# Editing a minibinder against a Lactobacillus DUF2140 protein

The starting design was a 92-residue minibinder that laid its β-strands against loops, a helix and a strand residue of a DUF2140 domain-containing protein from an unclassified Lactobacillus.

Target sequence, possibly one domain of the protein: MNKKQLTVLTNQYLKQLNSKELNLNFSLSDEAQLTGSIRIFSHPLPFRLVMDVSVLSNKDLLLKPKVVSMGNLDISAQRVLELIESQVKMPRYVKVNSKRTEIVMALERVQFNKDLSFKIDSVDLNNDRIVFNGYLNK

Starting binder: MKKKKYKEKLKNENTGEEIDLELEVEEVIKYSPEKGFIIIKAKVKLNGKEYDAEIFIRKDYLLIAAKTPDGEIQLYLLSGPKKIDPEDIYNN

This is the structural model for those sequences.
Amino acid sequence: MNKKQLTVLTNQYLKQLNSKELNLNFSLSDEAQLTGSIRIFSHPLPFRLVMDVSVLSNKDLLLKPKVVSMGNLDISAQRVLELIESQVKMPRYVKVNSKRTEIVMALERVQFNKDLSFKIDSVDLNNDRIVFNGYLNK
Amino acid sequence: MKKKKYKEKLKNENTGEEIDLELEVEEVIKYSPEKGFIIIKAKVKLNGKEYDAEIFIRKDYLLIAAKTPDGEIQLYLLSGPKKIDPEDIYNN
Repeated sequence: MNKKQLTVLTNQYLKQLNSKELNLNFSLSDEAQLTGSIRIFSHPLPFRLVMDVSVLSNKDLLLKPKVVSMGNLDISAQRVLELIESQVKMPRYVKVNSKRTEIVMALERVQFNKDLSFKIDSVDLNNDRIVFNGYLNK
Repeated sequence: MKKKKYKEKLKNENTGEEIDLELEVEEVIKYSPEKGFIIIKAKVKLNGKEYDAEIFIRKDYLLIAAKTPDGEIQLYLLSGPKKIDPEDIYNN
């Protein structure tokens, strides 16, 4: 599997997550990007987040934000994560840590649909290689 | 009758510009002492220019979402030594 395939799967996944609080699209090249809108206070605002992606030993994804823009601001990742922790309810498989400036995603806890889940085994963006394991739910 | 007004001189984190902030609290939207923030609805003056705003306030900074006359949202991130404090706003 390559970057293009991961991008498609992630965006199919984001369609299930998108809500009135989040309307995001994922893209993957040399870096991971989330673009779209996020609800801050009472307003949907343009949002762009650029991140480094790695795989932890327990096969969770580690996302390290590098560049964040929100509305008219370029803003530090820590300050944006502090705001997100205060305003956005994350799914159980997403952990935001503003002090470490990190987002951890536990993909194995995520159902792709009612009958199928998968987890990422390894990610090597430099060699355009992503290894998956799939399994049946229930 | 009970109006909370604050005046501060703070720094725009993006431009480095000093901002004379005047803030009049209209409503507390959310307060979290355990996470150390407050969100308020307020009227603000930024270097004398007045806006209706929603403001995320922590101990060392404010994120201001100011509504322009056109209805657009302009964000200001102001930091520096300040007397504005979530607990003081909530309790007074």

Binder I39, F56 and A65 gathered around target F41, while binder E54 hydrogen-bonded to target S42 and H43 in the same loop. On the binder's sixth strand, I73, L75 and L77 covered a mostly hydrophobic stretch including target L45, M70, L73 and I75. At the target helix, binder E13 formed a salt bridge with target R79, and binder R58 and Y61 met target E82.

All structures and binding effects here, however plausible, were computed rather than measured. Each variant was built on, and compared with, the best design so far, called the incumbent. Edits always refer to the binder.

## Y61K+I73D+Q74N

With Y61K+I73D+Q74N in place, predicted engagement of the target was far worse than the incumbent's. No reliable complex emerged. Lysine probably brought positive charge close to target R79, where the tyrosine had rested, while aspartate removed the hydrophobic contact with target H43 and L45. The starting design stayed.

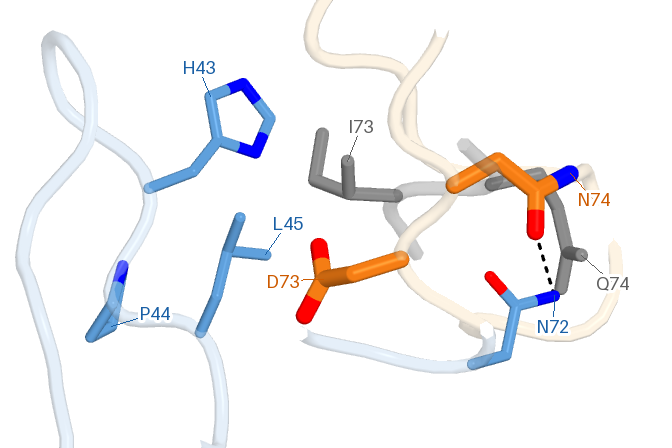
I73D and Q74N near target H43, P44, L45 and N72, with old side chains gray, new ones orange and target residues blue. In every panel, a dashed line is a polar contact in that particular model; the text follows the consensus of the predictions, so the two can differ.

## Y76M+L77F

Y76M+L77F was expected to leave binding about as it was. Binder residue 76 only grazed target L73 in either form. The phenylalanine kept leucine's contacts with target I75 and R79 and also reached target L73 and L83, but hydrogen bonds to target H43 and S86 disappeared elsewhere. Wider contact brought no net gain, and neither edit was kept.

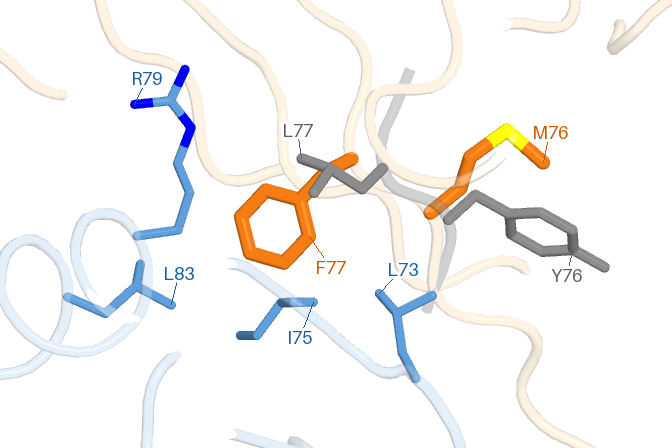
L77F and Y76M with target L73, I75, R79 and L83.

## Y61L+L75F

Once Y61L+L75F was made, the modelled interaction was undermined. On strand 5, binder L61 still leaned on target R79 but could not hydrogen-bond to target E82, and binder R58 now sat near the like-charged target R79. Binder F75 traded target M70 for F41 and N72. The polar changes may have outweighed the new packing, and the pair was dropped.

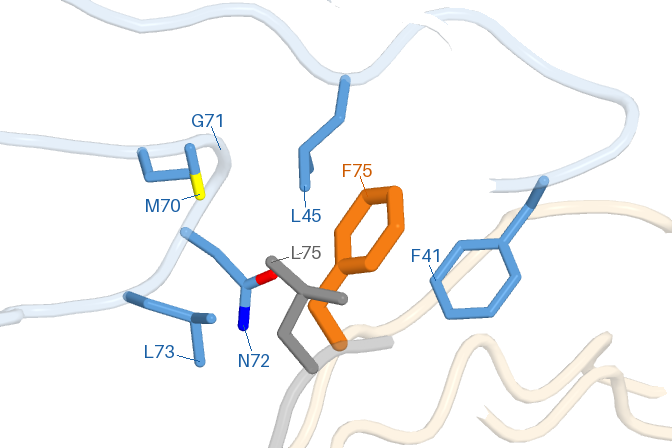
L75F among target F41, L45, M70, N72 and L73.

## F37L+Y61E

The prediction for F37L+Y61E against the target: strongly unfavorable. The binder could not be placed with confidence. Glutamate replaced a hydrogen-bond donor to target E82 with a like charge, a plausible source of repulsion, and strand 3 lost the ring that had rested on target S86. The incumbent stood.

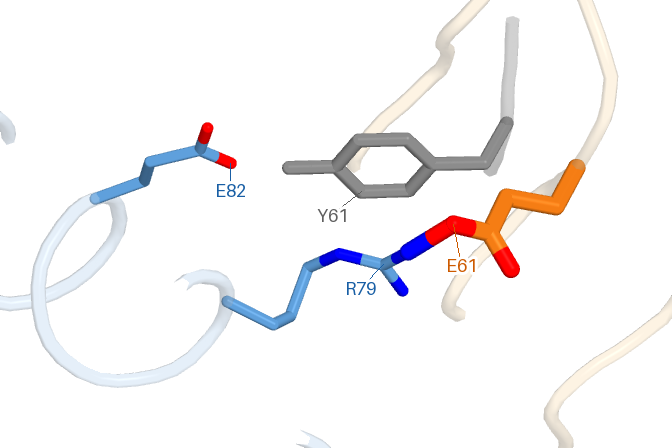
Y61E beside target R79 and E82.

## I55M+L63S+L77D

When I55M+L63S+L77D was applied, predicted binding fell sharply, leaving no dependable model of the complex. Binder L63 had lightly touched target F41, M70, L73 and L83, and binder L77 had covered target I75. Serine and aspartate probably suited this greasy surface poorly, since burying polar groups costs them their water. The variant was discarded.

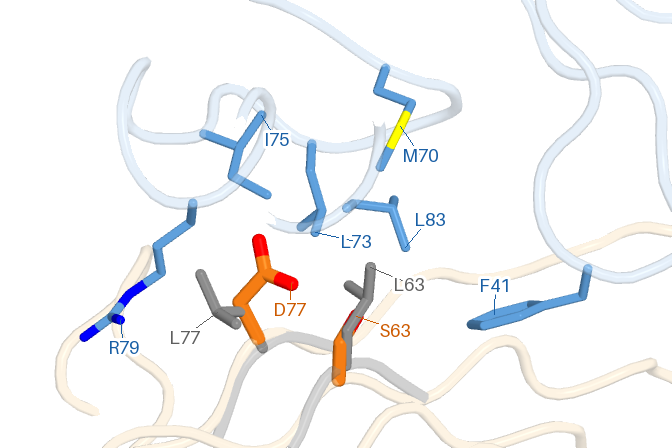
L63S and L77D laid onto the earlier design's pose, with target F41, M70, L73, I75, R79 and L83.

## N14D+E54N+L75S

With N14D+E54N+L75S in place, the target was predicted to be engaged far less well, and no clear binding arrangement was found. Three sets of contacts were at stake: binder N14's hydrogen bond to the target D74 backbone, binder E54's bonds to target S42 and H43, and binder L75's packing against target L45, M70 and L73. Any could have mattered, and all three edits were dropped.

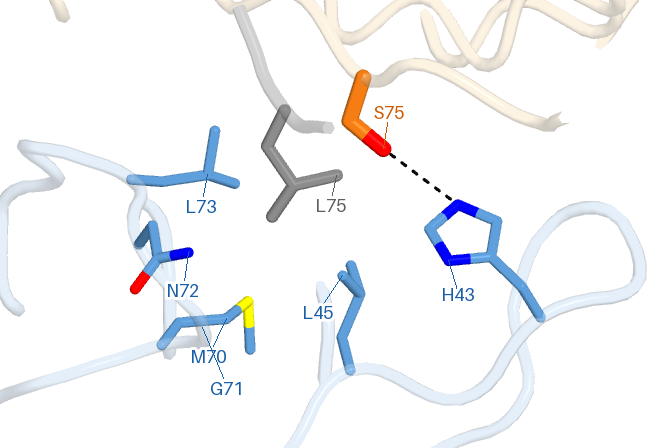
L75S with target H43, L45, M70, N72 and L73.

## Y61W+A65G

Y61W+A65G was expected to improve binding. Tryptophan preserved the contact with target R79 and the hydrogen bond to target E82, and added packing against target E82 and L83. An indole offers a broad face together with an NH donor, which plausibly suited this partly charged, partly hydrophobic helix. The glycine gave up most of alanine's contact with target F41, so the contacts pointed to Y61W, although neither edit was tested alone. Both entered the new incumbent.

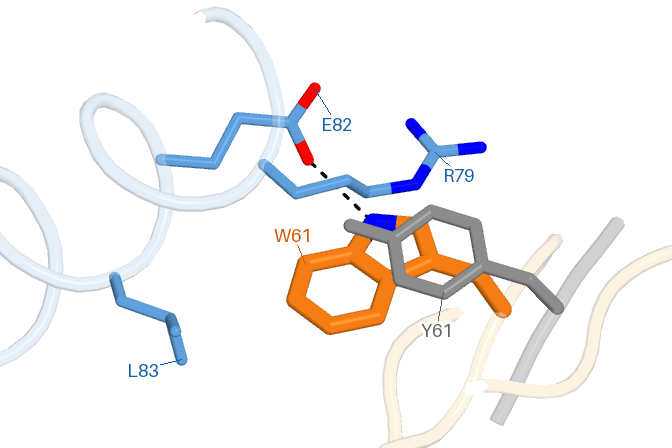
Y61W against target R79, E82 and L83.

## W61S+L75I+L77W

Once W61S+L75I+L77W was made, the predicted interaction was severely undermined, with no trustworthy placement of the binder. Serine was presumably too small to replace the indole on the target helix. A β-branched isoleucine and a bulky tryptophan may also have fitted badly where the two leucines had met target L73 and I75. None was retained.

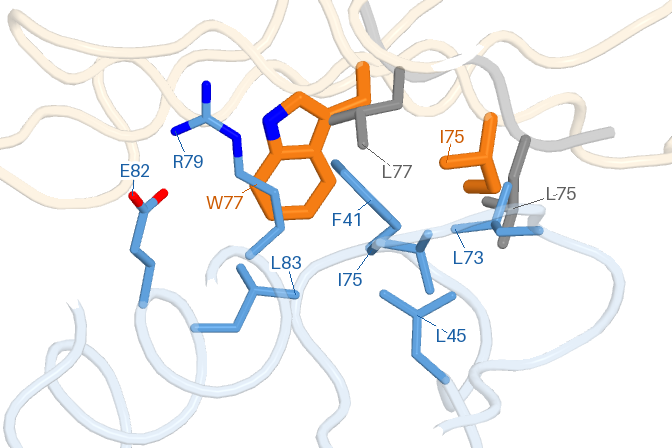
L75I and L77W with target F41, L45, L73, I75, R79, E82 and L83.

## I55V+L75V

The computed verdict on I55V+L75V: unfavorable. The shorter binder V75 still met target L45 and L73 and made a backbone hydrogen bond to target N72, but no longer reached target M70, which binder L63 picked up. Binder residue 55 remained marginal to target F41. Thinner packing was a possible cause, and the incumbent held.

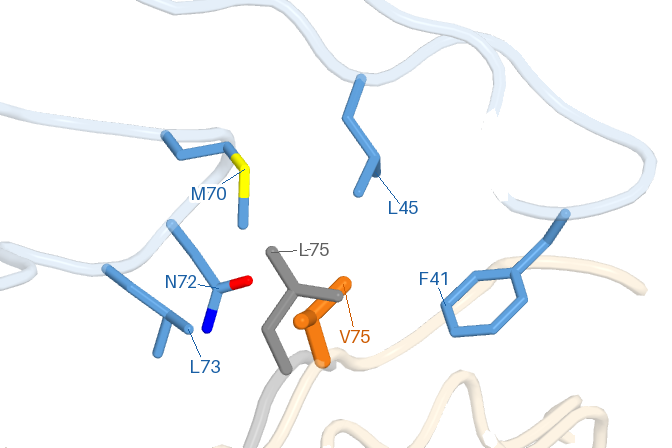
L75V facing target F41, L45, M70, N72 and L73.

## N14P+K35S

When N14P+K35S was applied, predicted binding stayed roughly flat. Proline kept the contact with target L73 but lost the hydrogen bond to the target D74 backbone. Serine let go of target E85 and S86. These contacts from binder loops therefore appeared dispensable, though the edits offered no advantage and were not carried forward.

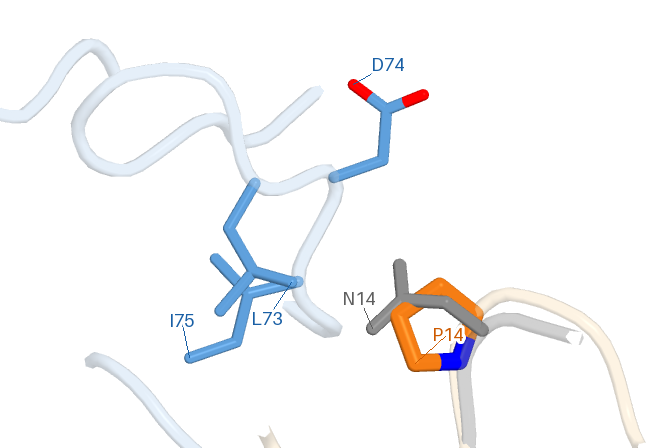
N14P beside target L73, D74 and I75.

## M1S+K3G+L75Y

With M1S+K3G+L75Y in place, modelled engagement was better than the incumbent's. Tyrosine held on to target L45 and L73 and exchanged target M70 for the aromatic F41. Binder residues 1 and 3 had no lasting target contact before or after, making L75Y the likeliest contributor, though it was not isolated. Phenylalanine had also reached target F41 in a losing variant, so either the accompanying Y61L or the missing hydroxyl may have mattered there. This variant became the incumbent.

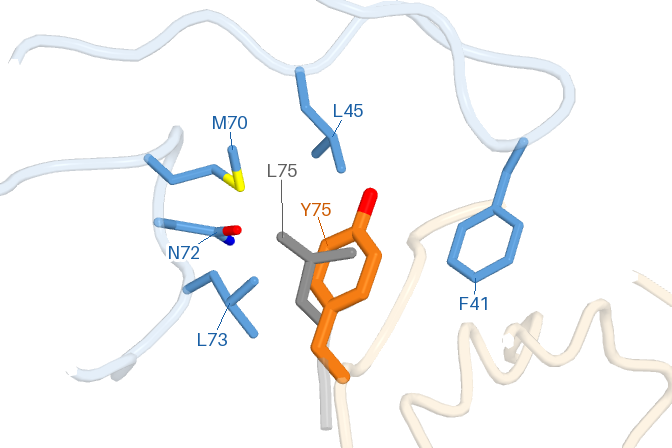
L75Y among target F41, L45, M70, N72 and L73.

## E13W+E54L

E13W+E54L was expected to weaken binding greatly. Tryptophan still lay against target R79 but could not form the salt bridge. Leucine, on strand 4, still touched target F41 but lost the hydrogen bonds to the side chain and backbone of target S42. Hydrophobic contact apparently could not replace a carboxylate at one or both sites, and both glutamates stayed.

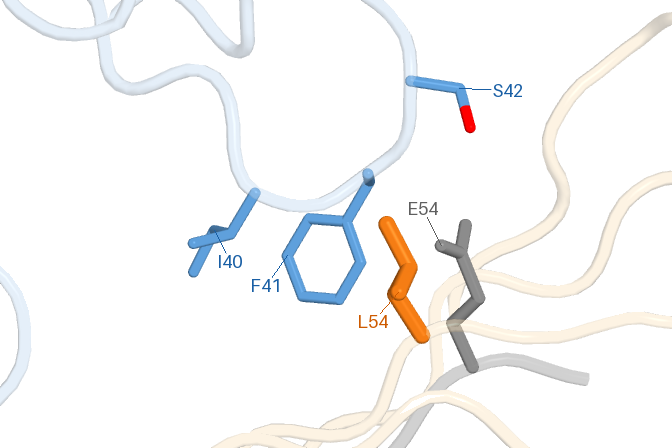
E54L next to target I40, F41 and S42.

## R58K+L63V+L77Q

Once R58K+L63V+L77Q was made, the computed interaction weakened. Lysine kept the positive charge yet lost arginine's salt bridge to target E82. Valine retained contact with target F41 and L73, while glutamine touched target L73 and I75 and hydrogen-bonded to the target D74 backbone. That bond may not have repaid the lost bridge and the cost of an amide on a hydrophobic patch. The variant was set aside.

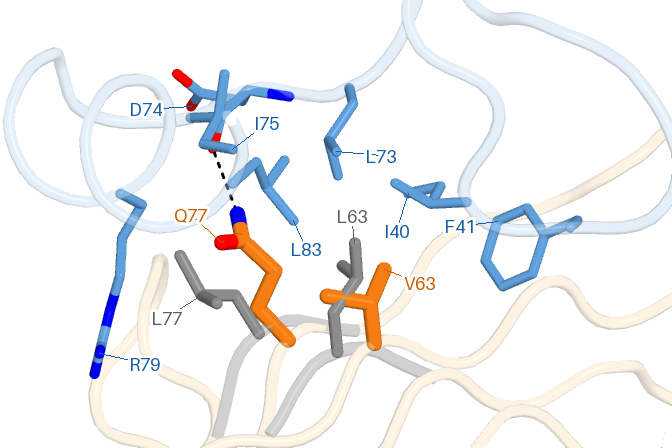
L77Q and L63V with target F41, L73, D74, I75, R79 and L83.

## I55A+L77F

The forecast for I55A+L77F against the target: unfavorable. Phenylalanine spread from target I75 onto M70, L73, R79 and L83, while binder residue 55 still only brushed target F41. The contacts did not readily explain the decline. Because L77F had been tolerated in an earlier background, I55A was the stronger suspect, perhaps through loosening the binder's own core. The incumbent was unchanged.

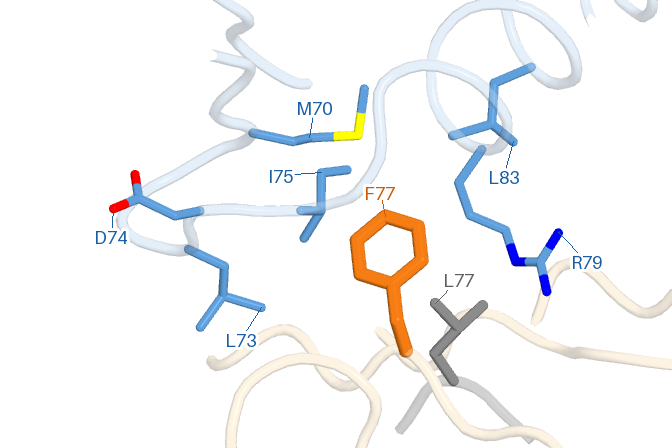
L77F with target M70, L73, D74, I75, R79 and L83.

## K35R+L63G

When K35R+L63G was applied, predicted binding dropped steeply. Arginine kept lysine's contacts and added a hydrogen bond to the target V88 backbone. Glycine, however, lost target L73 and nearly all contact with target F41, from which binder I39 also withdrew. A cavity in the hydrophobic center, or a less stable strand 5, probably outweighed the extra bond. Both edits were rejected.

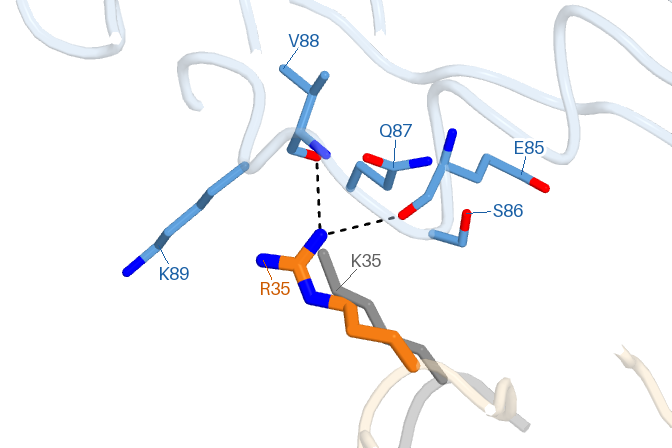
K35R near target E85, S86, Q87, V88 and K89.

## F37L+E54N

With F37L+E54N in place, predicted engagement was far poorer than the incumbent's, and the complex could not be modelled reliably. Asparagine is shorter than glutamate and neutral, so it may have failed to hold target S42. Leucine removed the ring beside target S86. Each edit had appeared in another large loss, but their shares remained unresolved and neither was kept.

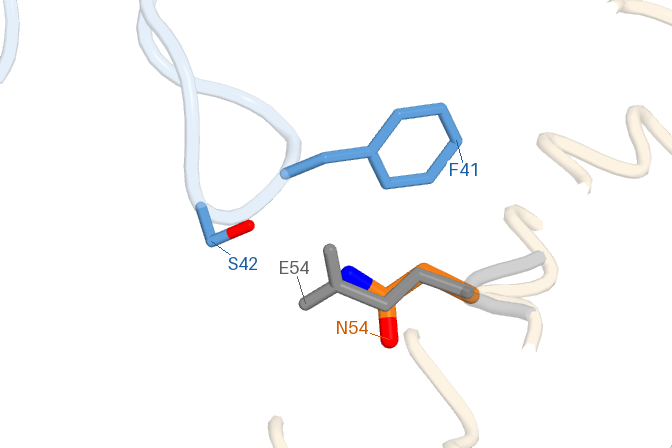
E54N laid onto the earlier design's pose, with target F41 and S42.

## E54D+F56L+L63A

E54D+F56L+L63A was expected to weaken binding. Aspartate still bonded to the side chain of target S42 but missed its backbone. Binder F56 had spanned target I40, F41, L83 and S86, whereas leucine reached only I40. Alanine kept target F41 but lost target L73. The smaller side chains seemed to lack the necessary reach, and the incumbent remained.

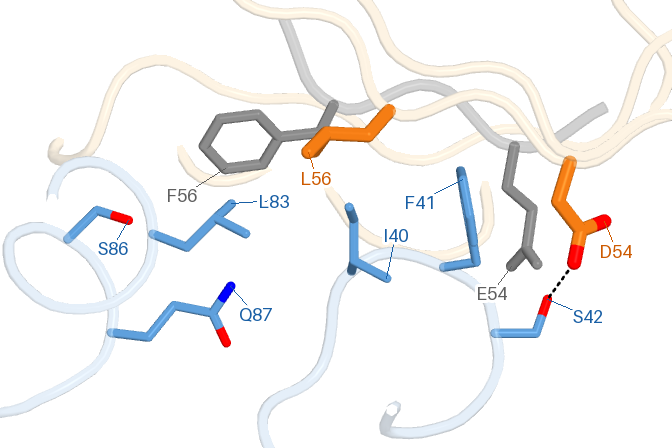
F56L and E54D with target I40, F41, S42, L83, S86 and Q87.

## The final design and what the target wants

The best design carried M1S+K3G+Y61W+A65G+L75Y. It was predicted to bind far better than the start, with a confidently modelled interface.

Final binder: SKGKKYKEKLKNENTGEEIDLELEVEEVIKYSPEKGFIIIKAKVKLNGKEYDAEIFIRKDWLLIGAKTPDGEIQYYLLSGPKKIDPEDIYNN

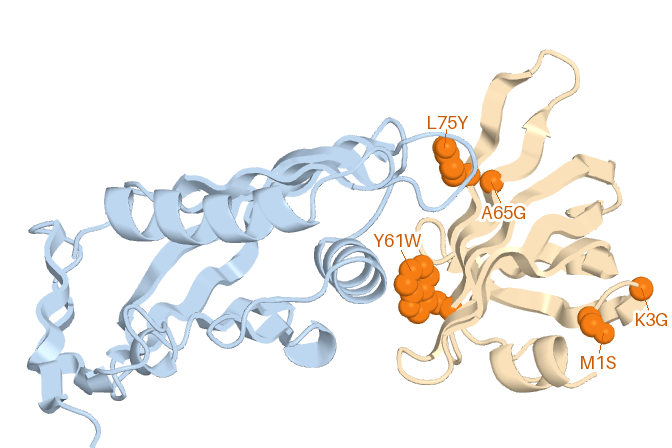
The whole final complex, with the target pale blue, the binder pale orange and side chains that differ from the start as orange spheres.

Since edits always came in groups, the preferences at single positions are inferences. The predictions favored substantial hydrophobic side chains over target F41, L45, L73, I75 and L83, supplied by binder F56, L63, Y75 and L77. At binder position 61 they favored a large aromatic able to donate a hydrogen bond to target E82, with tryptophan in the best designs.

Around that center, they favored polar partners of suitable charge and length: binder E54 for target S42, binder E13 for target R79 and binder R58 for target E82. Binder F37 and I55 also seemed worth keeping, whereas the hydrogen bonds from binder N14 and K35 appeared optional.

The predictions argued against shrinking binder L63, replacing binder E54, removing the ring at binder position 61, or putting small polar or charged residues on the target's hydrophobic patch. Extra contacts at the rim did not make up for lost packing in the center.